User: What surface does this 78-residue minibinder cover on its target, the bacterial FAD assembly factor SdhE?

Target: MNSSAPVTSSSPPPTGRDENEIVDPLAARRRRLHYRSWHRGTKEADILIGGFCDKHLADWGEAEIQWYEQLLEETDVDIMAWAIGTAPVPERYQGEIMSAMQALDYLSTP

Starting binder: MRDAYRALYRIAERIMSPEDFEEFIRVFSRRFRGLRTKRDIRELIRELERRFGRSRDAYTRLAYRIARAFLRRAERAL

Co-folded model of the target and the binder:
């Protein structure tokens, strides 16, 4: 018997991830948004954007997820200015999610 | 202006160290009650910037930026 059976390079993902995707079809998008929210370019942006994400992400459906995916393509300078209120919010981002971001009630120390 | 102060107080209390928070509120509240002119507001912003705007602590810098935004809005209303 030859011992040189081919090594399969793939391990199936853990069963728990498959169950999460069946129950929550947006799970991969939530994971990516969470990572991106906490990995901005400054600690101030991480705190604000990451903190906002932590409070709200789990409650969002696809429309909110898509909105947030678009928002995170903007510069941190712009996002921070809109959230803190130093610049007007573009019409495409106005609404309840941005109002929640402007509430600043999610800021805390780790 | 009182509602904005209360909101800022809560945010600063949550995110600043106790020592920085005590100094921040002492400076802010001393001058805030006497704010009557745009110049008064600008002077408070300058003092907050000198004390907190370049802090090594990102939470302290963030508290300053939020305070400045609230004060700039108050300035425009005068």
């Amino acid at each position: 018997m030859n011992s040189s059976a081919p090594v399969t390079s793939s391990s199936p993902p853990p069963t728990g991830r498959d169950e999460n995707e069946i129950v929550d079809p947006l799970a991969a998008r939530r994971r990516r948004l969470h990572y991106r929210s906490w990995h901005r370019g400054t600690k101030e942006a991480d705190i604000l954007i990451g903190g906002f994400c932590d409070k709200h992400l789990a409650d969002w459906g696809e429309a909110e997820i898509q909105w947030y995916e678009q928002l995170l393509e903007e510069t941190d300078v712009d996002i921070m200015a809109w959230a803190i209120g130093t610049a007007p919010v573009p019409e495409r981002y106005q609404g309840e999610i941005m109002s929640a971001m402007q509430a600043l009630d999610y800021l805390s120390t780790p | 202006m009182r509602d904005a102060y209360r909101a800022l107080y809560r945010i600063a209390e949550r995110i600043m160290s106790p020592e920085d928070f005590e100094e921040f509120i002492r400076v802010f509240s001393r001058r805030f009650r006497g704010l009557r002119t745009k110049r008064d507001i600008r002077e408070l912003i300058r003092e907050l910037e000198r004390r907190f705007g370049r802090s090594r602590d990102a939470y302290t810098r963030l508290a300053y930026r939020i305070a400045r935004a609230f004060l700039r809005r108050a300035e425009r209303a005068l």

Expert: It covers a helical patch and neighbouring loops, including the target's C-terminal tail. Every structure and binding effect discussed here is computed rather than measured.

On binder helix 1, Ile11 and Ile15 rest against target Leu104, Leu107 and Ser108, while Arg14 hydrogen-bonds to the tail's backbone. On helix 4, Ala58 meets target Lys43, Tyr59 lies against target Ile47, Thr109 and Pro110, and Arg61 forms a salt bridge with target Glu44. Binder Leu62, Ile66 and Ala69 together cover target Ile47, Ile84, Leu104 and Leu107, and binder Arg73 hydrogen-bonds to the backbone of target Ile84 and Gly85.

Each variant is made from, and compared with, the best design so far, called the reference.

User: What do Ala58→Arg and Arg61→Leu do together on helix 4?

Expert: Their predicted effect is strongly negative, and the binder can no longer be placed reliably. Leucine cannot form the salt bridge to target Glu44, while the new arginine would bring bulk and positive charge beside target Lys43. Either could be responsible. The starting design remains the reference.

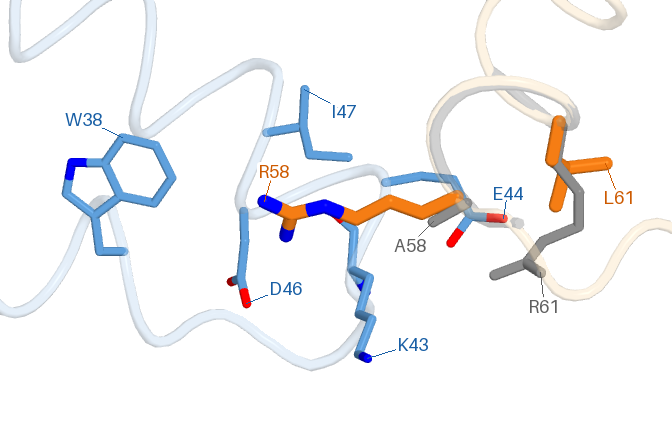
Ala58→Arg and Arg61→Leu laid onto the earlier pose near target Lys43 and Glu44, with old side chains gray, new ones orange and target residues blue. Each close-up shows one of several predicted models, with close polar atoms joined by dashes; the discussion ignores those that don't recur across predictions.

User: What about Ala7→Lys on helix 1?

Expert: The predicted effect is positive. Alanine has no steady contact, whereas lysine hydrogen-bonds to the backbone of target Gln102 and Ala103 and lies along Ala103 and Leu104. Its amino group suits backbone carbonyls and its carbon chain suits nonpolar neighbours, which probably explains the gain. This variant becomes the reference.

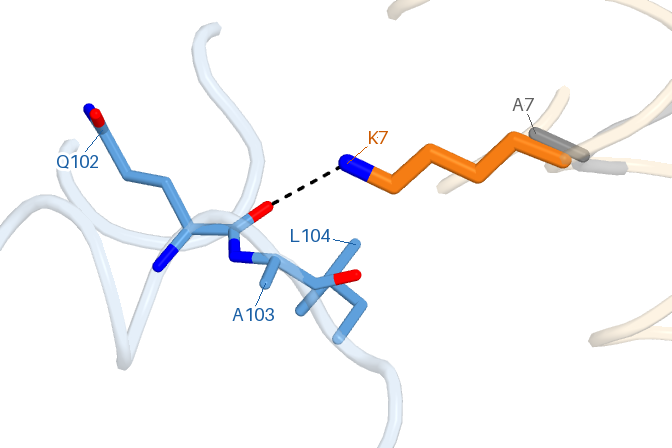
Ala7→Lys beside target Gln102, Ala103 and Leu104.

User: And Lys7→Tyr at the same position?

Expert: Here the predicted effect is strongly negative. Tyrosine keeps a hydrogen bond to the backbone of target Ala103, but loses the bond to Gln102 and the packing against Ala103 and Leu104. A rigid ring seems less able to follow this loop than a flexible chain.

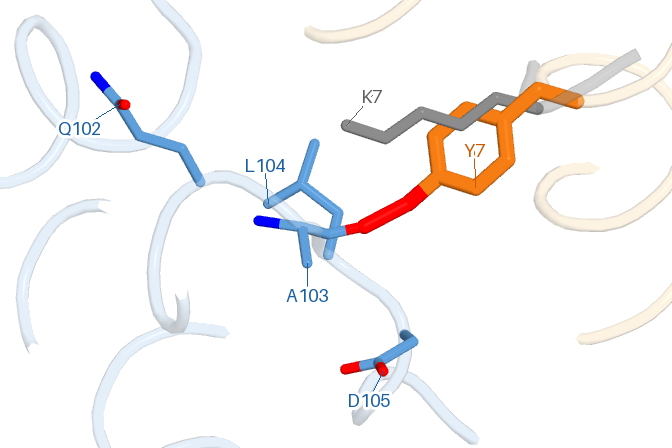
Lys7→Tyr with target Gln102 through Asp105.

User: How does Lys7→Met compare with the reference?

Expert: It also has a large negative predicted effect. Methionine preserves the packing against target Ala103 and Leu104, but its side chain cannot donate hydrogen bonds. That suggests lysine's polar tip matters as well as its length. Lys7 stays.

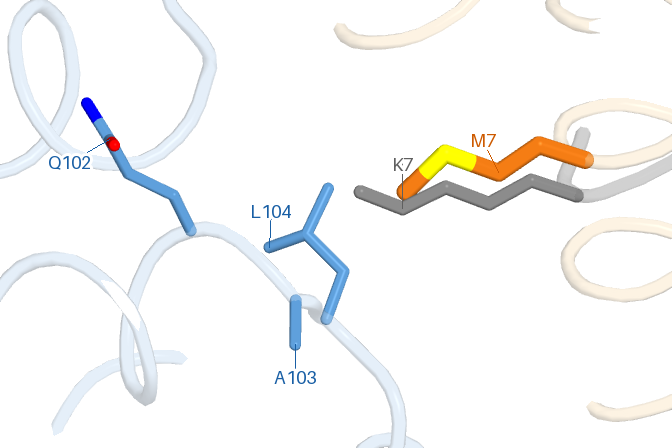
Lys7→Met near target Gln102, Ala103 and Leu104.

User: What happens with Tyr59→Arg on helix 4?

Expert: The predicted effect is roughly neutral. Arginine still touches target Ile47 and Pro110, and trades the Thr109 contact for a hydrogen bond to the backbone of Ser108. Meanwhile, binder Ile15 loses contact with that serine. Gains and losses may cancel, and the reference keeps tyrosine.

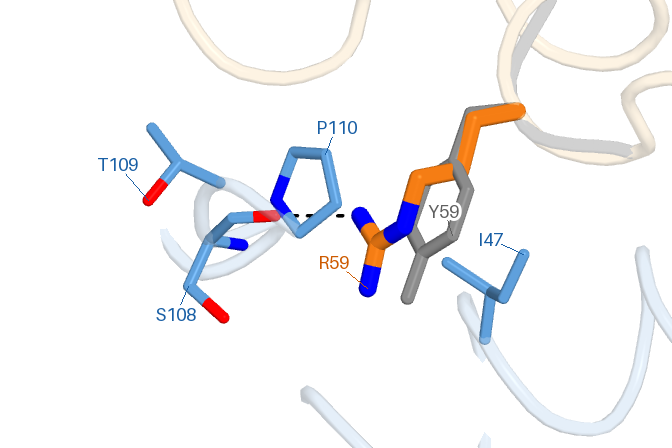
Tyr59→Arg among target Ile47, Ser108, Thr109 and Pro110.

User: How about Ile11→Tyr on helix 1 with Leu62→Tyr on helix 4?

Expert: The pair's predicted effect is strongly negative, with no dependable model of the complex. In the reference, Ile11 touches target Leu104, and Leu62 sits among target Glu44, Ile47 and Leu107. Bulky rings with hydroxyl groups may fit these largely nonpolar spots poorly, though neither substitution can be singled out.

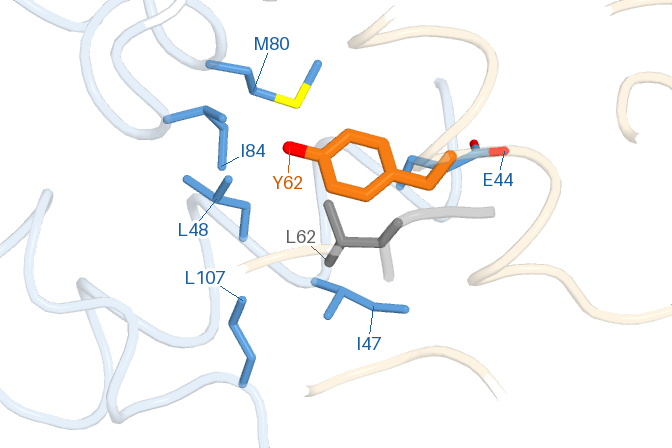
Leu62→Tyr with target Glu44, Ile47, Leu48 and Leu107.

User: What does Ala69→Trp do farther along helix 4?

Expert: Its predicted effect is strongly negative. Alanine only grazes target Ile84 and Thr86, while tryptophan presses against them and target Ala81. However, binder Arg73 loses its hydrogen bond to the backbone of target Ile84. The large ring may disturb how this end of the helix sits, outweighing the added contact.

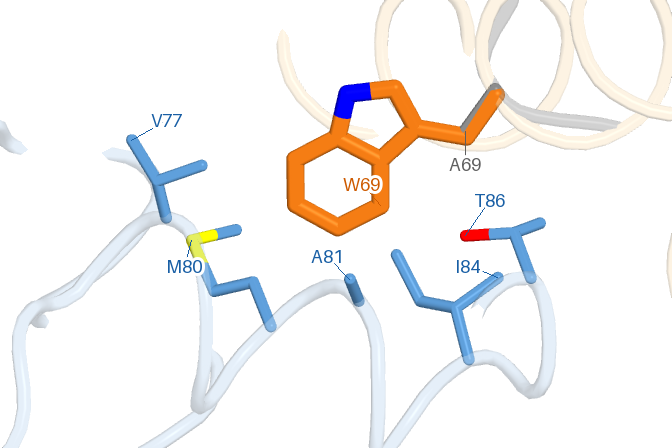
Ala69→Trp near target Ala81, Ile84 and Thr86, with the old binder laid onto the new pose.

User: And Leu62→Ala?

Expert: A large negative effect is predicted, and the binder's placement becomes uncertain. A methyl group cannot span the space that leucine fills among target Glu44, Ile47 and Leu107, so the variant probably leaves a gap in the middle of the interface.

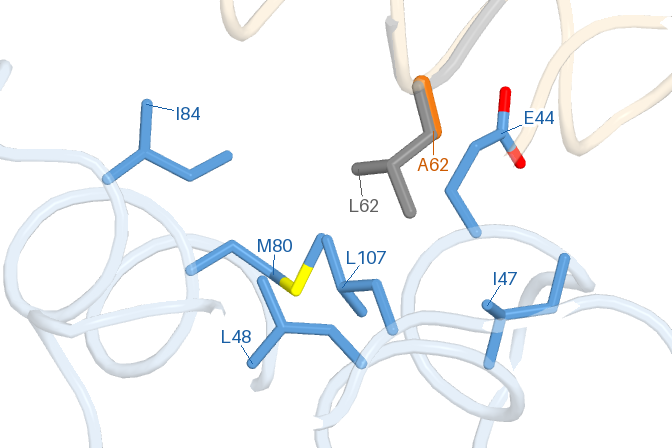
Leu62→Ala laid onto the earlier pose near target Glu44, Ile47 and Leu107.

User: What comes of Arg14→Ile on helix 1 together with Tyr59→Leu?

Expert: Their predicted effect is strongly negative. Arg14 hydrogen-bonds to the backbone of target Leu104 and Leu107 and touches Asp105, whereas isoleucine only rests against target Ser108. Leu59 keeps target Ile47 but loses Thr109 and Pro110. Elsewhere, binder Ala69 settles against target Ile84, but binder Arg73 loses its bond to that residue and binder Ile15 leaves target Ser108. Both substitutions plausibly loosen the hold on the tail, in proportions this variant cannot show.

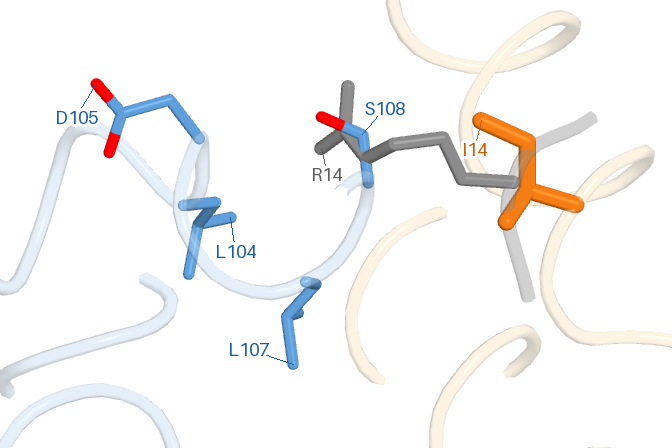
Arg14→Ile beside target Leu104, Asp105, Leu107 and Ser108.

User: How does Leu62→His fare?

Expert: The predicted effect is strongly negative, and no trustworthy arrangement emerges. Histidine is near leucine in size, but flat and polar. Burying its ring nitrogens against target Ile47 and Leu107 would probably leave them without hydrogen-bond partners.

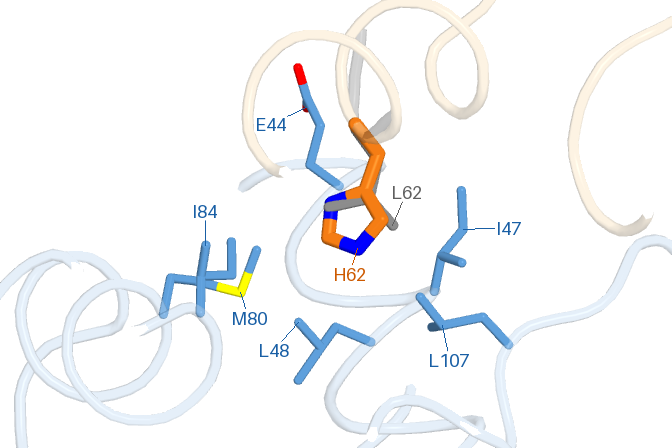
Leu62→His laid onto the earlier pose among target Ile47, Leu48, Met80 and Leu107.

User: What about Ile66→Gln, a helical turn away?

Expert: This too carries a large negative predicted effect, with the binder's position unresolved. Isoleucine bridges target Ile84 and Leu104, both hydrophobic. Glutamine's amide would likely give up water there and gain little in return.

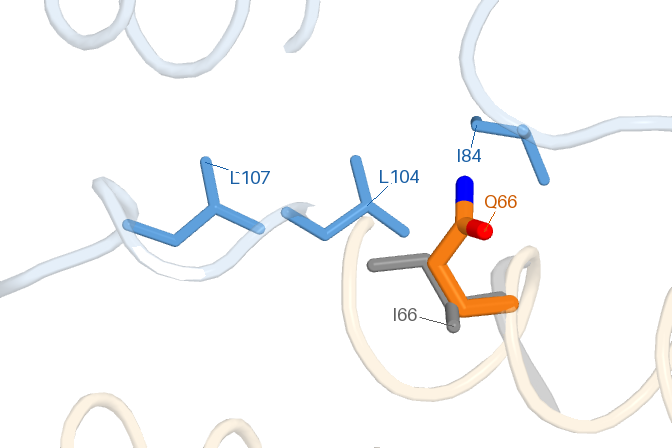
Ile66→Gln laid onto the earlier pose near target Ile84, Leu104 and Leu107.

User: And Lys7→Glu combined with Leu62→Ala?

Expert: The predicted effect is strongly negative, again without a reliable complex. Glutamate cannot donate lysine's hydrogen bonds to the backbone of target Gln102 and Ala103. But Leu62→Ala alone already gives this kind of outcome, so glutamate's own cost is unknown.

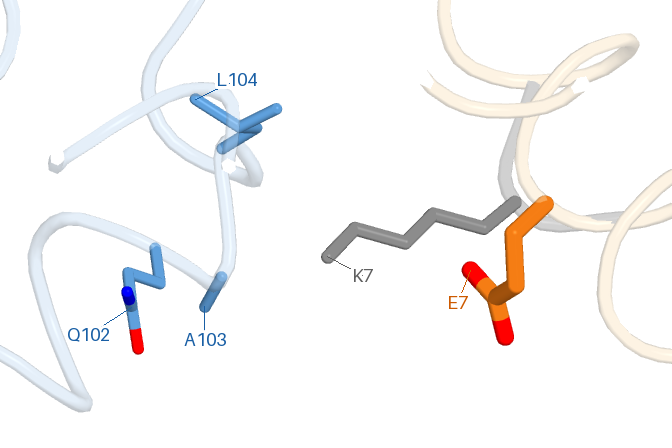
Lys7→Glu laid onto the earlier pose beside target Gln102, Ala103 and Leu104.

User: What do Lys7→Arg and Arg14→Tyr do?

Expert: Together they have a strongly negative predicted effect. Arg7 retains the backbone bonds to target Gln102 and Ala103 but not lysine's packing. Tyr14 touches target Ser108 and gives up arginine's contacts with target Leu104, Asp105 and Leu107. Binder Ile15 also loses target Ser108, and binder Arg73 its bond to target Ile84. Lost hydrogen bonding at position 14 is a plausible cause, though it is not isolated.

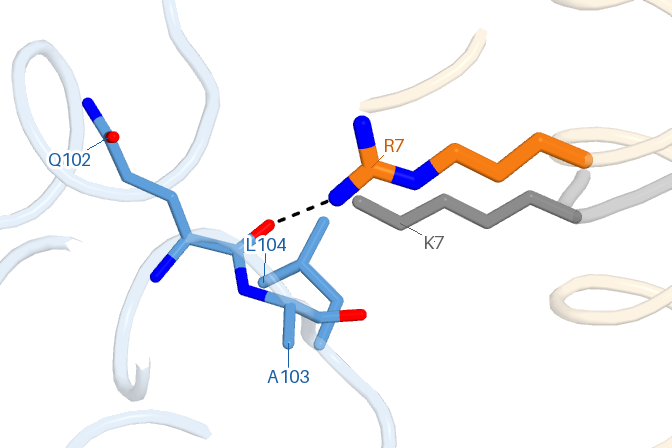
Lys7→Arg with target Gln102, Ala103 and Leu104.

User: What does Tyr59→Leu do by itself?

Expert: Alone, its predicted effect is strongly negative. Leucine touches target Ile47 but falls short of Thr109 and Pro110. Binder Ala69 gains contact with target Ile84, while binder Ile15 and Leu62 lose target Ser108 and Ile47, respectively. Since arginine is tolerated here and also reaches target Pro110, reaching the tail's end appears to matter more than having a ring.

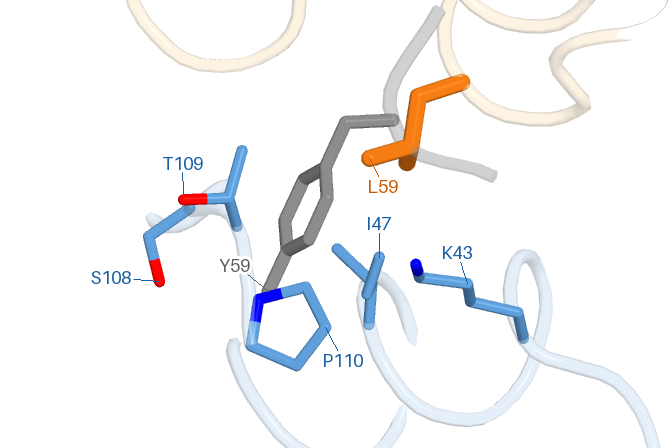
Tyr59→Leu near target Ile47, Thr109 and Pro110.

User: How about Tyr9→Leu on helix 1?

Expert: The predicted effect is about neutral. Neither side chain makes steady contact with the target, which likely explains it. The reference still carries only Ala7→Lys.

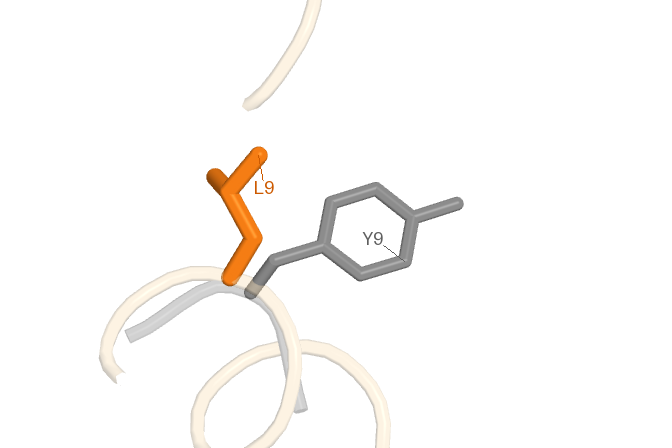
Tyr9→Leu, with no target residue close enough to draw.

User: What happens with Ile15→Leu on helix 1 and Arg65→Met on helix 4?

Expert: A positive effect is predicted. Leu15 keeps isoleucine's contacts with target Leu107 and Ser108. Where Arg65 only brushes target Glu44, Met80 and Ile84, methionine settles against Glu44 and Ile84. In addition, binder Arg14 and Tyr59 now touch target Ser108, and Arg14's backbone hydrogen-bonds to that of target Thr109. Better nonpolar packing and a closer fit to the tail may both contribute, so the credit belongs to the pair. Both substitutions join Lys7 in the new reference.

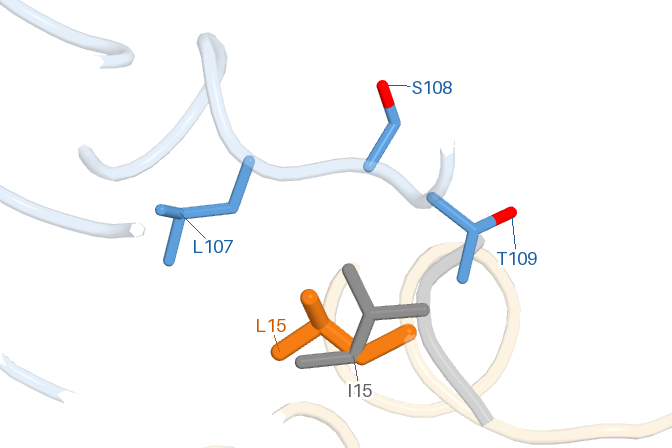
Ile15→Leu beside target Leu107, Ser108 and Thr109.

User: And Ala69→Gly?

Expert: Its predicted effect is close to neutral. Alanine now rests on target Ile84, while glycine only skims Ile84 and Thr86. Binder Arg73 gains packing against target Gly85, and binder Arg14 loses it against target Ser108. Given the tryptophan result, smallness seems more important here than the methyl group itself. Alanine stays.

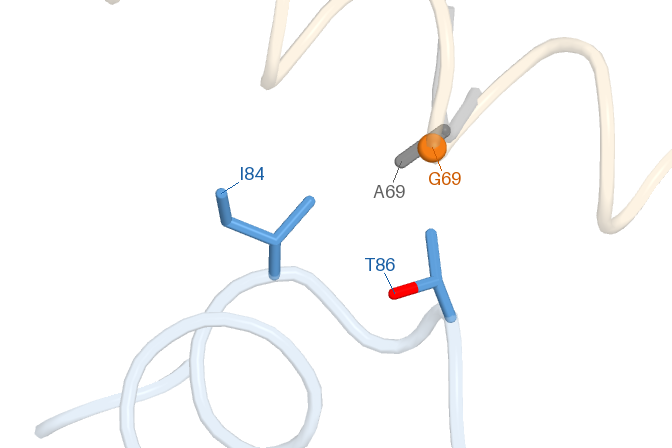
Ala69→Gly near target Ile84 and Thr86.

User: What about Glu23→Asp on helix 2?

Expert: An essentially neutral effect is predicted. The side chain shortens but keeps its charge, and neither version steadily touches the target. The reference is unchanged.

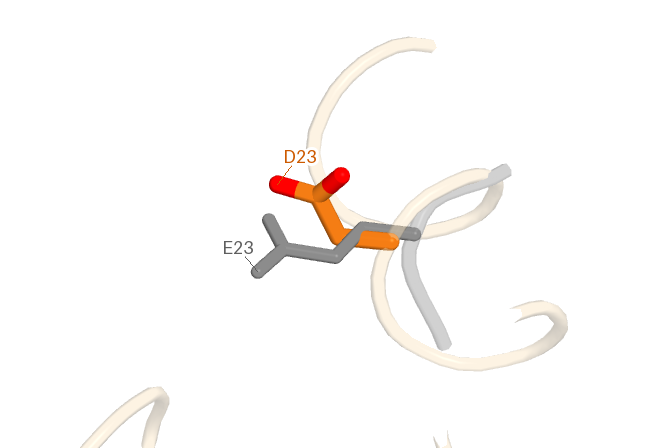
Glu23→Asp, with no target residue near enough to show.

User: How does Leu62→Met fare?

Expert: The predicted effect is negative, though less severe than for alanine or histidine. In this reference, leucine touches target Glu44, Ile47, Leu48 and Leu107. Methionine swaps the Leu107 contact for target Met80, and binder Arg61 stops packing against target Glu44. Hydrophobicity alone seems insufficient, as leucine's branched shape may better connect the target's helical patch with its tail.

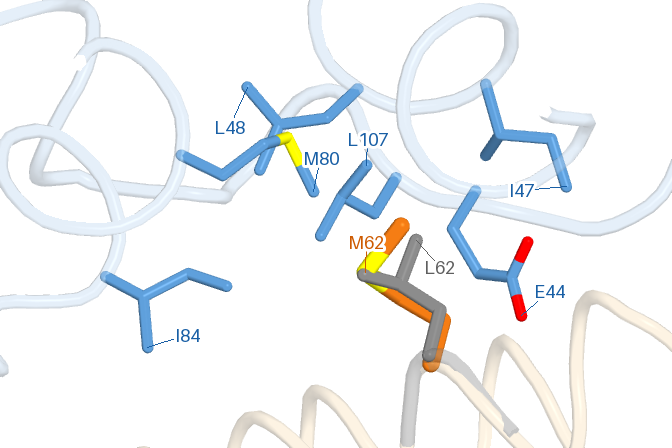
Leu62→Met among target Glu44, Ile47, Leu48, Met80 and Leu107.

User: Which design is best overall?

Expert: It is the one carrying Ala7→Lys, Ile15→Leu and Arg65→Met. Relative to the start, their combined predicted effect is strongly positive, and the interface is modelled with confidence.

Final binder: MRDAYRKLYRIAERLMSPEDFEEFIRVFSRRFRGLRTKRDIRELIRELERRFGRSRDAYTRLAYMIARAFLRRAERAL

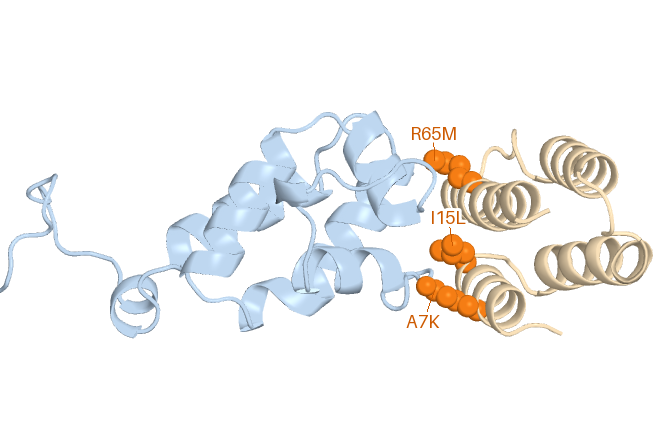
The whole final complex, with the target pale blue, the binder pale orange and side chains that differ from the start as orange spheres.

User: What does this target want from a binder?

Expert: The predictions favor a hydrophobic centre flanked by hydrogen bonds to the target's backbone. On binder helix 4, that means leucine at 62, facing target Ile47, Leu48 and Leu107, and isoleucine at 66, facing target Ile84 and Leu104. Position 59 does best with a long side chain that reaches the tail's end, such as tyrosine or arginine, and position 69 with a small one.

On helix 1, they favor lysine at 7, which both packs against the target loop and bonds to its backbone. Binder Leu15 and Met65 are favored as a nonpolar pair. Keeping binder Ile11, Ala58, the backbone-binding Arg14 and the salt-bridging Arg61 also looks prudent, although each is replaced only alongside another substitution.

The predictions disfavor polar groups at 62 or 66, a shortened or unbranched side chain at 62, leucine at 59, a bulky ring at 69, and tyrosine or methionine in place of Lys7.